# Side-chain replacements in a minibinder against HigA

The target was the HigA family addiction module antidote protein.

Target sequence: MTNGESASSGRKEAPALPTWKSSTTTDRRRGMREPIHPGETLREDLDALGMSAAELARRIEVPTNRITGILNGRRAITGDTALRLGRFFGTTGEFWLNLQKLYELRLAEEKSGAAIARLPALDSGTDLHPAG

Starting minibinder sequence: MTPEEAFKELLKAAKSFDKDISPADYEFDVWAAMRDLYRATKKDKSMSKKEKKKFFKERKEKVIKELDKVEKELKKRGETPNYEFLDHYERRVV

Predicted complex (target, then binder):
């Protein structure tokens, strides 16, 4: 069961940020929004239930290492996993995918933000329909 | 950070929407502050479970009013306010 549920999970598990520390206490400054992996939310939910990763995996019918990978910040939440988590926790699948989106955008900003900011925008004064 | 301090920061984040903040940055700031409020409230030892539920619910209502103010403009930019995250944390605060 390593296919559709974890489709491209490898592309969502990067990067392993060895010095990364999730800290909402230091991210109030607009330019210092550190990525927070959705596994932190999943861990909080499991801790509140007193539930292990293995039991959650059994309940939503996925391999245990998919859950532990998410909890440890090494795997992305895919659409399949998001729907299964939503069913189990009583949320939408979108709830979990939105957490993943927030993480991926913060991570990309951290790694590539300056380069991205230098890209010309389509409408940055460029005339796309010249008279001729 | 106390629950009331976390709530103050959440209101500040909810009110921070303007033409210069990206929708993704705004959504992140609001979500992160919601999470802080949840964590501060859940671990607070001075409140009973009933008091925590009431505290969170009352503050949630005030935050929703601020999110409602930006909803139309946020939707124009392809996003919606983070109502479901707030509801999720309310259910788990006790």
């Amino acid at each position: 069961m390593t296919n559709g549920e974890s489709a491209s999970s490898g592309r969502k598990e990067a990067p392993a940020l060895p010095t990364w520390k999730s800290s909402t206490t230091t991210d109030r400054r607009r330019g210092m929004r550190e990525p927070i992996h959705p596994g932190e939310t999943l861990r909080e939910d499991l801790d509140a239930l007193g539930m292990s990763a293995a039991e959650l995996a059994r309940r939503i019918e996925v391999p245990t290492n998919r859950i532990t990978g998410i909890l440890n910040g090494r795997r992305a939440i895919t659409g399949d996993t998001a729907l299964r988590l939503g069913r189990f926790f009583g949320t939408t699948g979108e709830f979990w995918l939105n957490l993943q989106k927030l993480y991926e955008l913060r991570l990309a900003e951290e790694k590539s933000g300056a380069a991205i900011a230098r890209l010309p925008a389509l409408d940055s004064g460029t005339d796309l329909h010249p008279a001729g | 950070m106390t629950p009331e301090e976390a709530f103050k920061e959440l209101l500040k984040a909810a009110k921070s929407f303007d033409k210069d903040i990206s929708p993704a940055d705004y959504e992140f700031d609001v979500w992160a502050a919601m999470r802080d409020l949840y964590r501060a409230t859940k671990k607070d030892k001075s409140m009973s479970k009933k008091e925590k539920k009431k505290f969170f619910k009352e503050r949630k209502e005030k935050v929703i009013k601020e999110l409602d103010k930006v909803e139309k403009e946020l939707k124009k930019r392809g996003e919606t306010p983070n109502y479901e995250f707030l509801d999720h944390y309310e259910r788990r605060v006790v």

All structures and effects on binding described here were computed, and only experiments could confirm them.

## Design 1: D36->E and E84->L

The replacements D36->E and E84->L made the starting design a far poorer predicted binder. In binder helix 4, E84 had hydrogen-bonded to the backbone and side chain of target T92 and rested against T92 and F95. Leucine, whose side chain cannot hydrogen-bond, kept only the packing with T92. Binder position 36 had no lasting target contact in either form.

The binder also moved, breaking the salt bridge from its E79 to target K101 and bringing its D25 near the like-charged target E109. The lost bonds to T92 were a plausible cause, although the two replacements were not tested separately. Neither was kept.

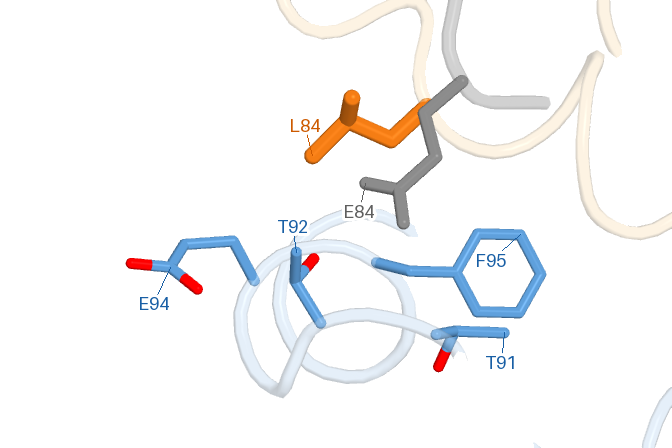
Binder E84->L, with the old side chain in gray, the new one in orange and target T91, T92, E94 and F95 in blue. Here and below, any dashes link polar atoms that lie close in one sampled model; the text counts only contacts that most of the models share.

## Design 2: E79->Y

With E79->Y, the design was far superior to the start by the score. This binder loop position exchanged a salt bridge with target K101 for a hydrogen bond to the same lysine. In the adjusted pose, binder E27 hydrogen-bonded to target N98, binder N82 settled against N98, and binder D29 paired with target R106. Binder W31 lost contact with target L102, as did binder F85 with target F95 and L99.

Tyrosine offers a polar group at the end of a rigid ring, which may have held K101 in a geometry that allowed the additional polar contacts. This design became the running best.

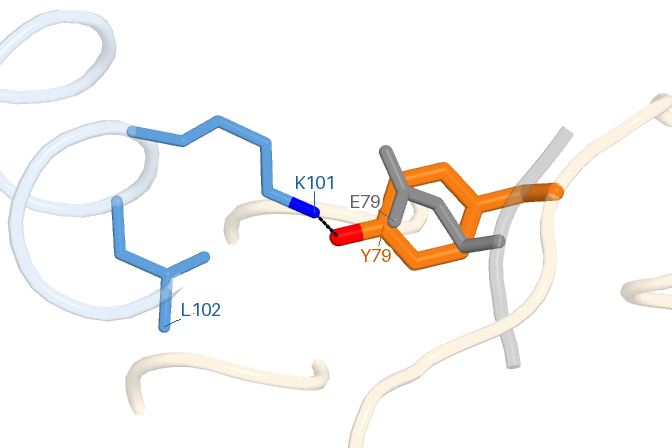
Binder E79->Y near target K101 and L102, with the old binder laid onto the new pose.

## Design 3: E27->W

E27->W gave a far poorer predicted binder than the running best. From binder helix 2, the glutamate had made a hydrogen bond to target N98 and a salt bridge with K101 while lying against L102. Tryptophan retained only the L102 contact, and as the pose changed, binder Y79 also lost its bond to K101. A bulky, uncharged ring appeared to be a poor substitute for a carboxylate beside this amide and amine. E27 was retained.

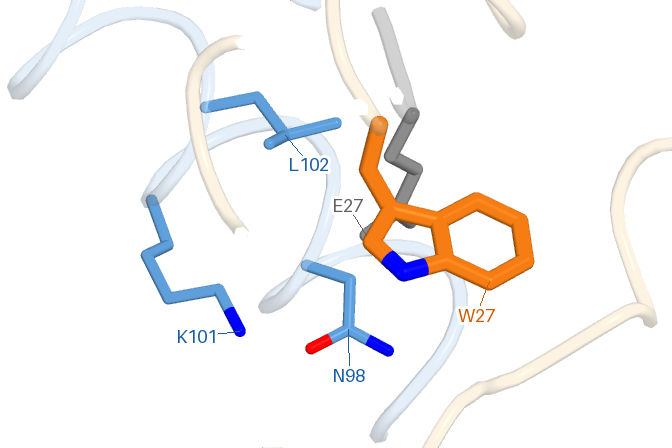
Binder E27->W with target N98, K101 and L102.

## Design 4: D25->S

The replacement D25->S produced a better predicted binder. In binder helix 2, aspartate had formed a salt bridge with target R106, whereas serine hydrogen-bonded to that arginine through both its backbone and its hydroxyl. The gain came even though binder E27 lost its salt bridge with target K101. The new bonds may have contributed, but so may the removal of a negative charge from the neighborhood of target E109. S25 joined Y79 in the running best.

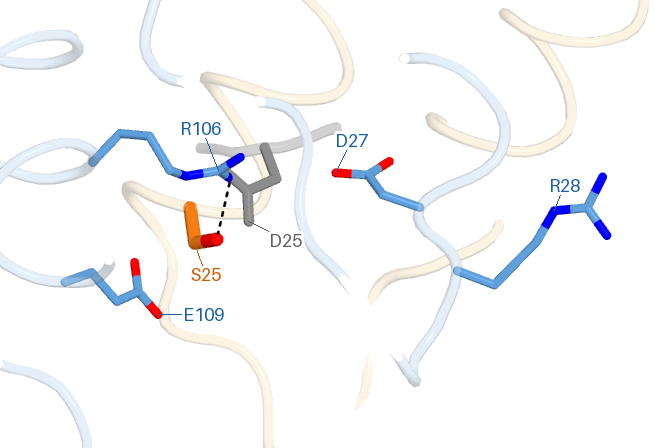
Binder D25->S with target D27, R28, R106 and E109.

## Design 5: W31->F and H88->Y

Together, W31->F and H88->Y made the design superior by the score. In binder helix 2, phenylalanine covered target I36 and L99 just as tryptophan had. In helix 4, histidine had hydrogen-bonded to target D45 and touched F95. Tyrosine preserved both interactions and extended the packing to target T41, D45 and T91.

The pose changed too, restoring the salt bridge between binder E27 and target K101 and placing binder R35 against target I36. The broader reach of the tyrosine ring was a plausible explanation, but the credit could not be divided between the replacements. Both were carried forward.

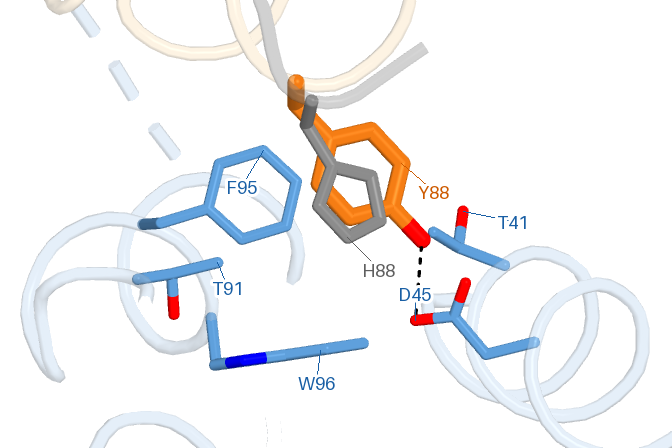
Binder H88->Y with target T41, D45, T91, F95 and W96.

## Design 6: A33->F and L86->Y

The design carrying A33->F and L86->Y was far inferior to the running best by the score. In binder helix 2, alanine had only grazed target R33, and phenylalanine now lay against it. Position 86, in binder helix 4, made no stable target contact before or after.

The binder resettled with its F85 against target F95, N98 and L99. Meanwhile, binder E27 lost its polar links to target N98 and K101, and binder Y79 lost its bond to K101. Added bulk at either position may have favored a pose that traded valuable polar contacts for less useful packing. Both replacements were dropped.

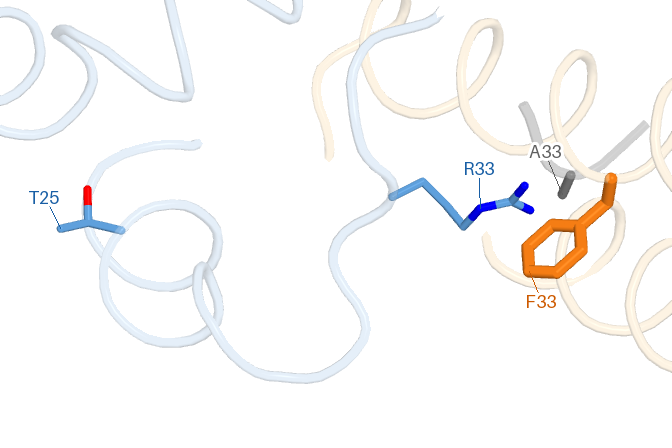
Binder A33->F with target T25 and R33.

## Design 7: Y38->R

A far poorer predicted binder resulted from Y38->R. The tyrosine, in binder helix 2, had scarcely reached target E44, while arginine formed salt bridges with E44 and D45. In the altered pose, binder R39 also paired with target E40, and binder F85 met target F95 and L99.

Against these gains, target R106 lost a hydrogen bond with binder S25 and its salt bridge with binder D29, and binder R35 separated from target E44. Another arginine may have crowded an acidic patch already served by binder R35, R39 and R92, although the contacts did not clearly explain so large a decline. Y38 stayed.

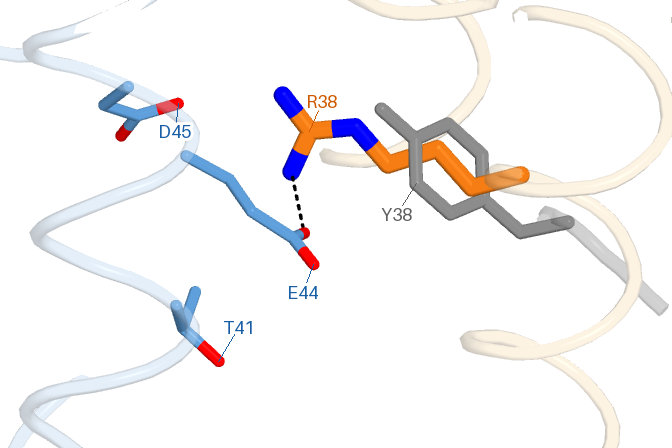
Binder Y38->R with target T41, E44 and D45.

## Design 8: E71->R

E71->R left the design about level with the running best by the score. Neither side chain at this position in binder helix 3 engaged the target steadily, which probably explained why reversing the charge mattered so little. A change in pose added a hydrogen bond from binder S22 to target E109 without evident benefit. The replacement was not kept.

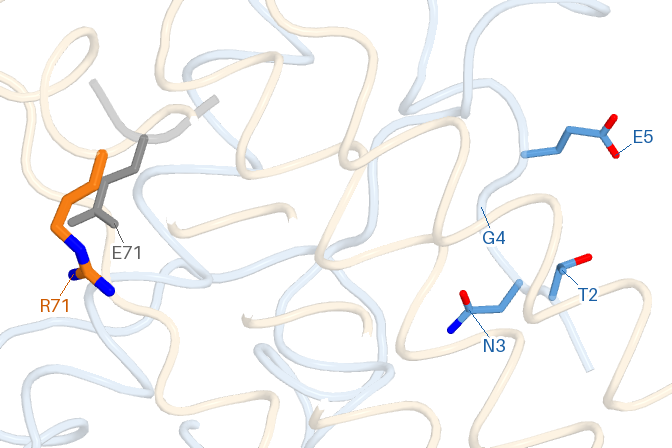
Binder E71->R with target T2, N3, G4 and E5.

## Design 9: A32->G

After A32->G, predicted binding was essentially unchanged. The alanine in binder helix 2 had rested on target R33, whereas glycine only brushed target R33 and I36 in a shifted pose. The packing supplied by the methyl group therefore seemed to contribute little. The running best retained A32.

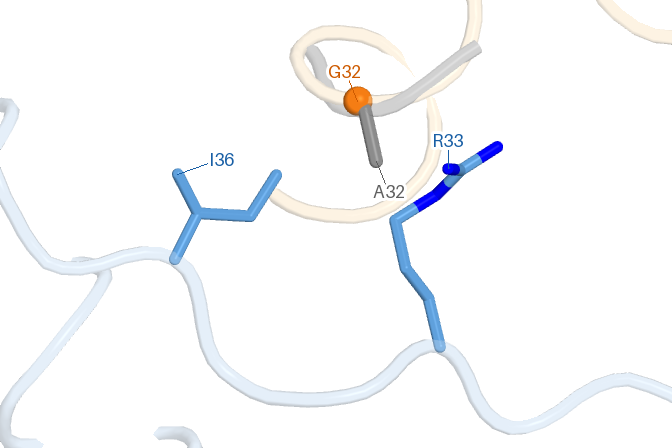
Binder A32->G with target R33 and I36.

## Design 10: S25->K and I64->K

Combining S25->K with I64->K yielded a comparable predicted binder. At binder position 25, lysine gave up serine's hydrogen bonds to target R106 and lay against target E109 instead. Position 64, in binder helix 3, had no persistent target contact either way. As the binder moved, its D29 and R35 lost their salt bridges with target R106 and E44, respectively.

Similar losses had accompanied design 7, so they were unlikely to explain that decline alone. The result also suggested that shedding aspartate's charge at position 25 mattered more than serine's particular bonds, although S25->K was not tested by itself. Neither replacement was adopted.

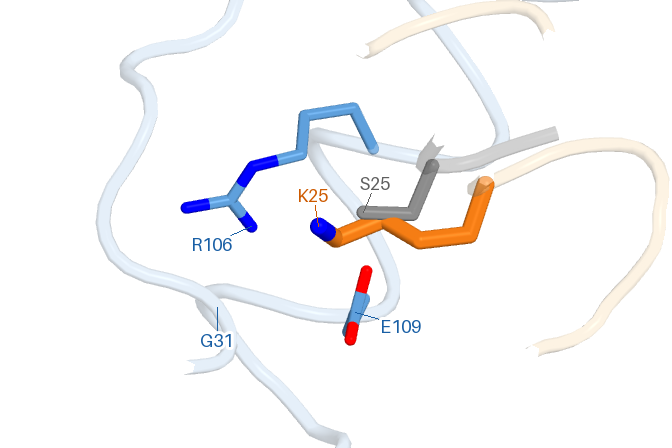
Binder S25->K with target G31, R106 and E109.

## Design 11: I64->A

By the score, I64->A was neither superior nor inferior to the running best. The pose changed, but this helix 3 position of the binder formed no steady target contact as isoleucine or alanine. A large hydrophobic side chain here was apparently unnecessary for predicted binding. I64 was left in place.

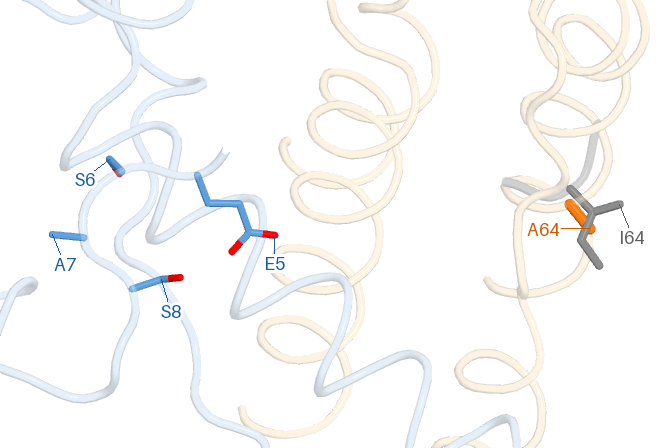
Binder I64->A with target E5, S6, A7 and S8.

## Design 12: K69->Q

The K69->Q design was about as good a predicted binder as the running best. The replacement removed a positive charge from binder helix 3 while keeping a long polar side chain. Although the binder shifted, neither residue held a contact with the target, consistent with the neutral outcome. It was not carried forward.

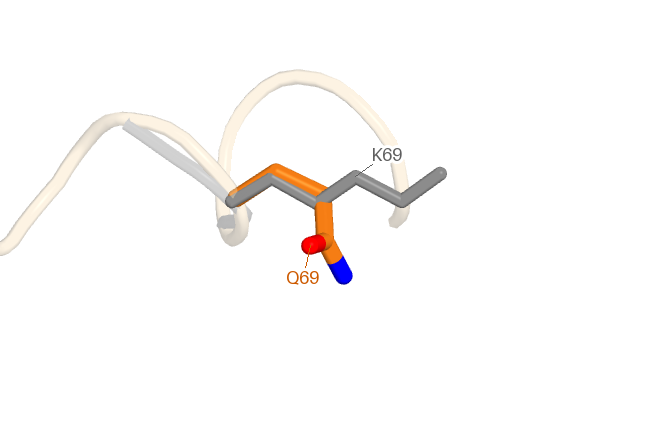
Binder K69->Q, with the old binder laid onto the new pose and no target residue close enough to be drawn.

## Design 13: V70->Q and Y83->L

V70->Q and Y83->L together made no appreciable difference by the score. The first put a polar residue into binder helix 3, and the second exchanged an aromatic loop residue for an aliphatic one. The pose moved, but neither position contacted the target consistently before or after, even though binder residue 83 lay between the interface residues N82 and E84. The running best was unchanged.

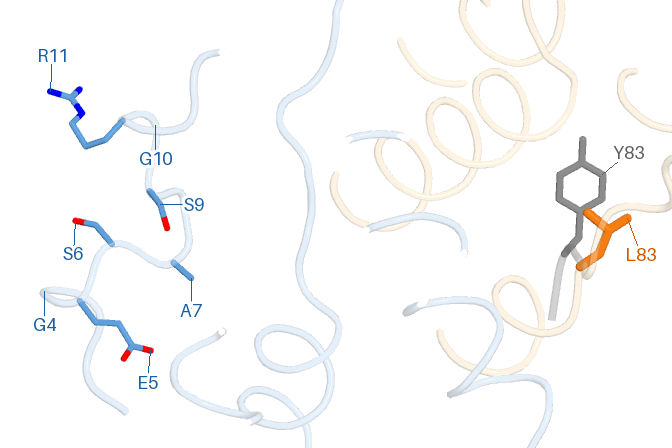
Binder Y83->L with target G4, E5, S6, A7, S9, G10 and R11.

## Design 14: I21->M and I64->K

With I21->M and I64->K, predicted binding remained about the same. Binder loop residue I21 had no regular partner on the target, and the longer methionine only skimmed target R30 in the new pose. Binder position 64 again stayed out of steady contact. So glancing an interaction probably added little, and the pair was set aside.

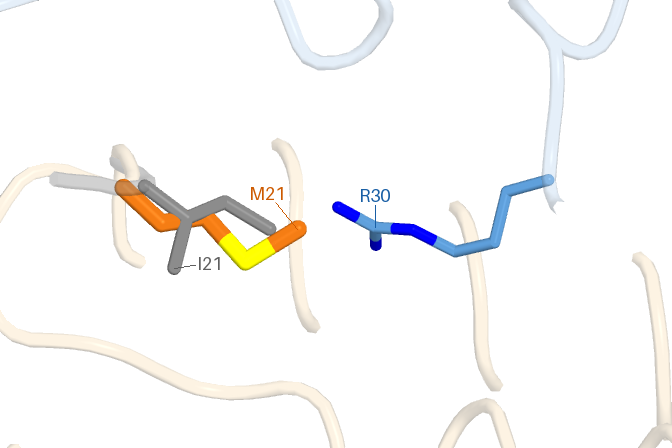
Binder I21->M near target R30, with the old binder laid onto the new pose.

## Design 15: R39->K

The replacement R39->K roughly matched the running best by the score. Arginine in binder helix 2 had formed a salt bridge with target E44, but the shorter lysine made only marginal contact after the binder moved. That bridge seemed dispensable, perhaps because lysine preserved the positive charge and binder R35 still engaged the acidic patch. R39 was retained.

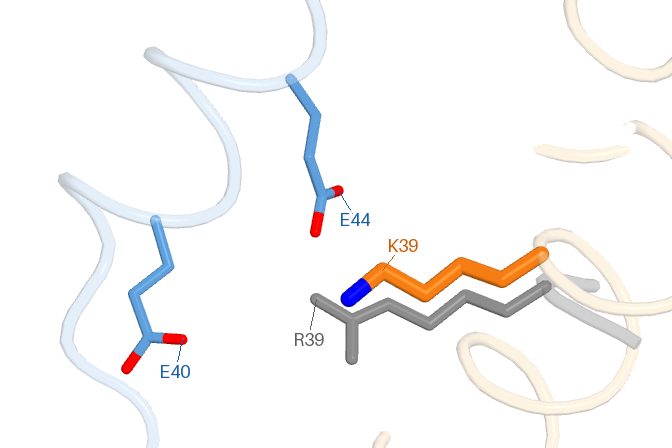
Binder R39->K with target E40 and E44.

## Design 16: F28->Y and D68->E

F28->Y with D68->E gave neither a better nor a poorer predicted binder. In binder helix 2, phenylalanine had nestled among target R33, E34, P35, I36, L102 and R106. Tyrosine kept the packing with L102 and R106 but exchanged the rest for a hydrogen bond to the backbone of I36.

Position 68, in binder helix 3, had no stable target contact as either acid, and the shifted pose let binder S22 hydrogen-bond to target E109. The new polar contacts may have offset the lost packing. Neither replacement was kept.

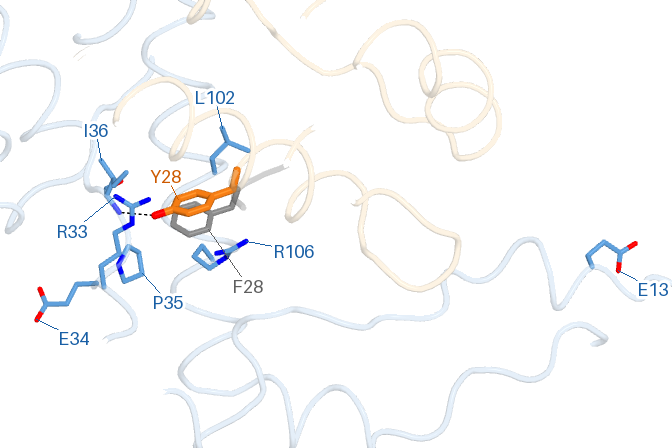
Binder F28->Y with target E13, R33, E34, P35, I36, L102 and R106.

## The final design and the preferences of the target

The best design overall was design 5, which carried D25->S, W31->F, E79->Y and H88->Y. It was a far better predicted binder than the start, and its interface was modeled with confidence.

Final sequence: MTPEEAFKELLKAAKSFDKDISPASYEFDVFAAMRDLYRATKKDKSMSKKEKKKFFKERKEKVIKELDKVEKELKKRGYTPNYEFLDYYERRVV

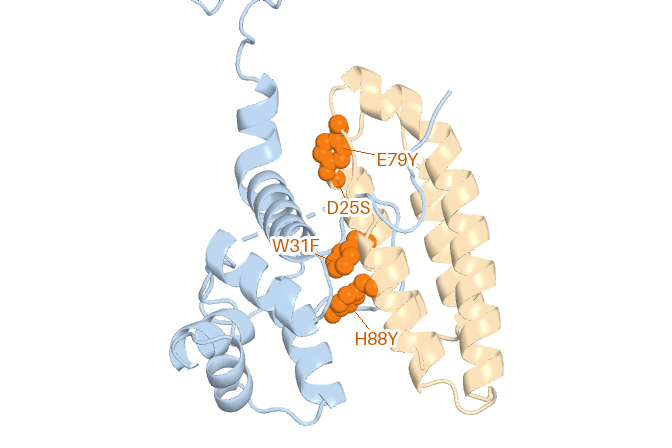
The whole final complex, with the target in pale blue, the binder in pale orange and the side chains that differ from the start as orange spheres.

The predictions favored an aromatic center bordered by well-matched polar groups. Binder F28 lay between the target's R33 to I36 loop and its helical L102 and R106, and tyrosine was tolerated there alongside another replacement. Binder F31 covered target I36 and L99, while Y88, introduced with it, spanned target T41, D45, T91 and F95.

The clearest preferences were for glutamate at binder position 27, facing target N98 and K101, and tyrosine at 79, facing K101. Glutamate at binder position 84 appeared to suit target T92. At binder position 25, the predictions favored serine over aspartate and seemed to accept lysine. Binder D29 complemented target R106, and binder R35, R39 and R92 supplied positive charge opposite target E40, E44 and D45, with lysine also acceptable at 39.

The replacements tried in binder helix 3 offered no gain. The predictions disfavored tryptophan at binder position 27, an extra arginine at 38, and the pairs D36->E with E84->L and A33->F with L86->Y. Added packing or salt bridges did not guarantee a better predicted binder, and the favored designs kept their hydrogen bonds to target T92, N98 and K101.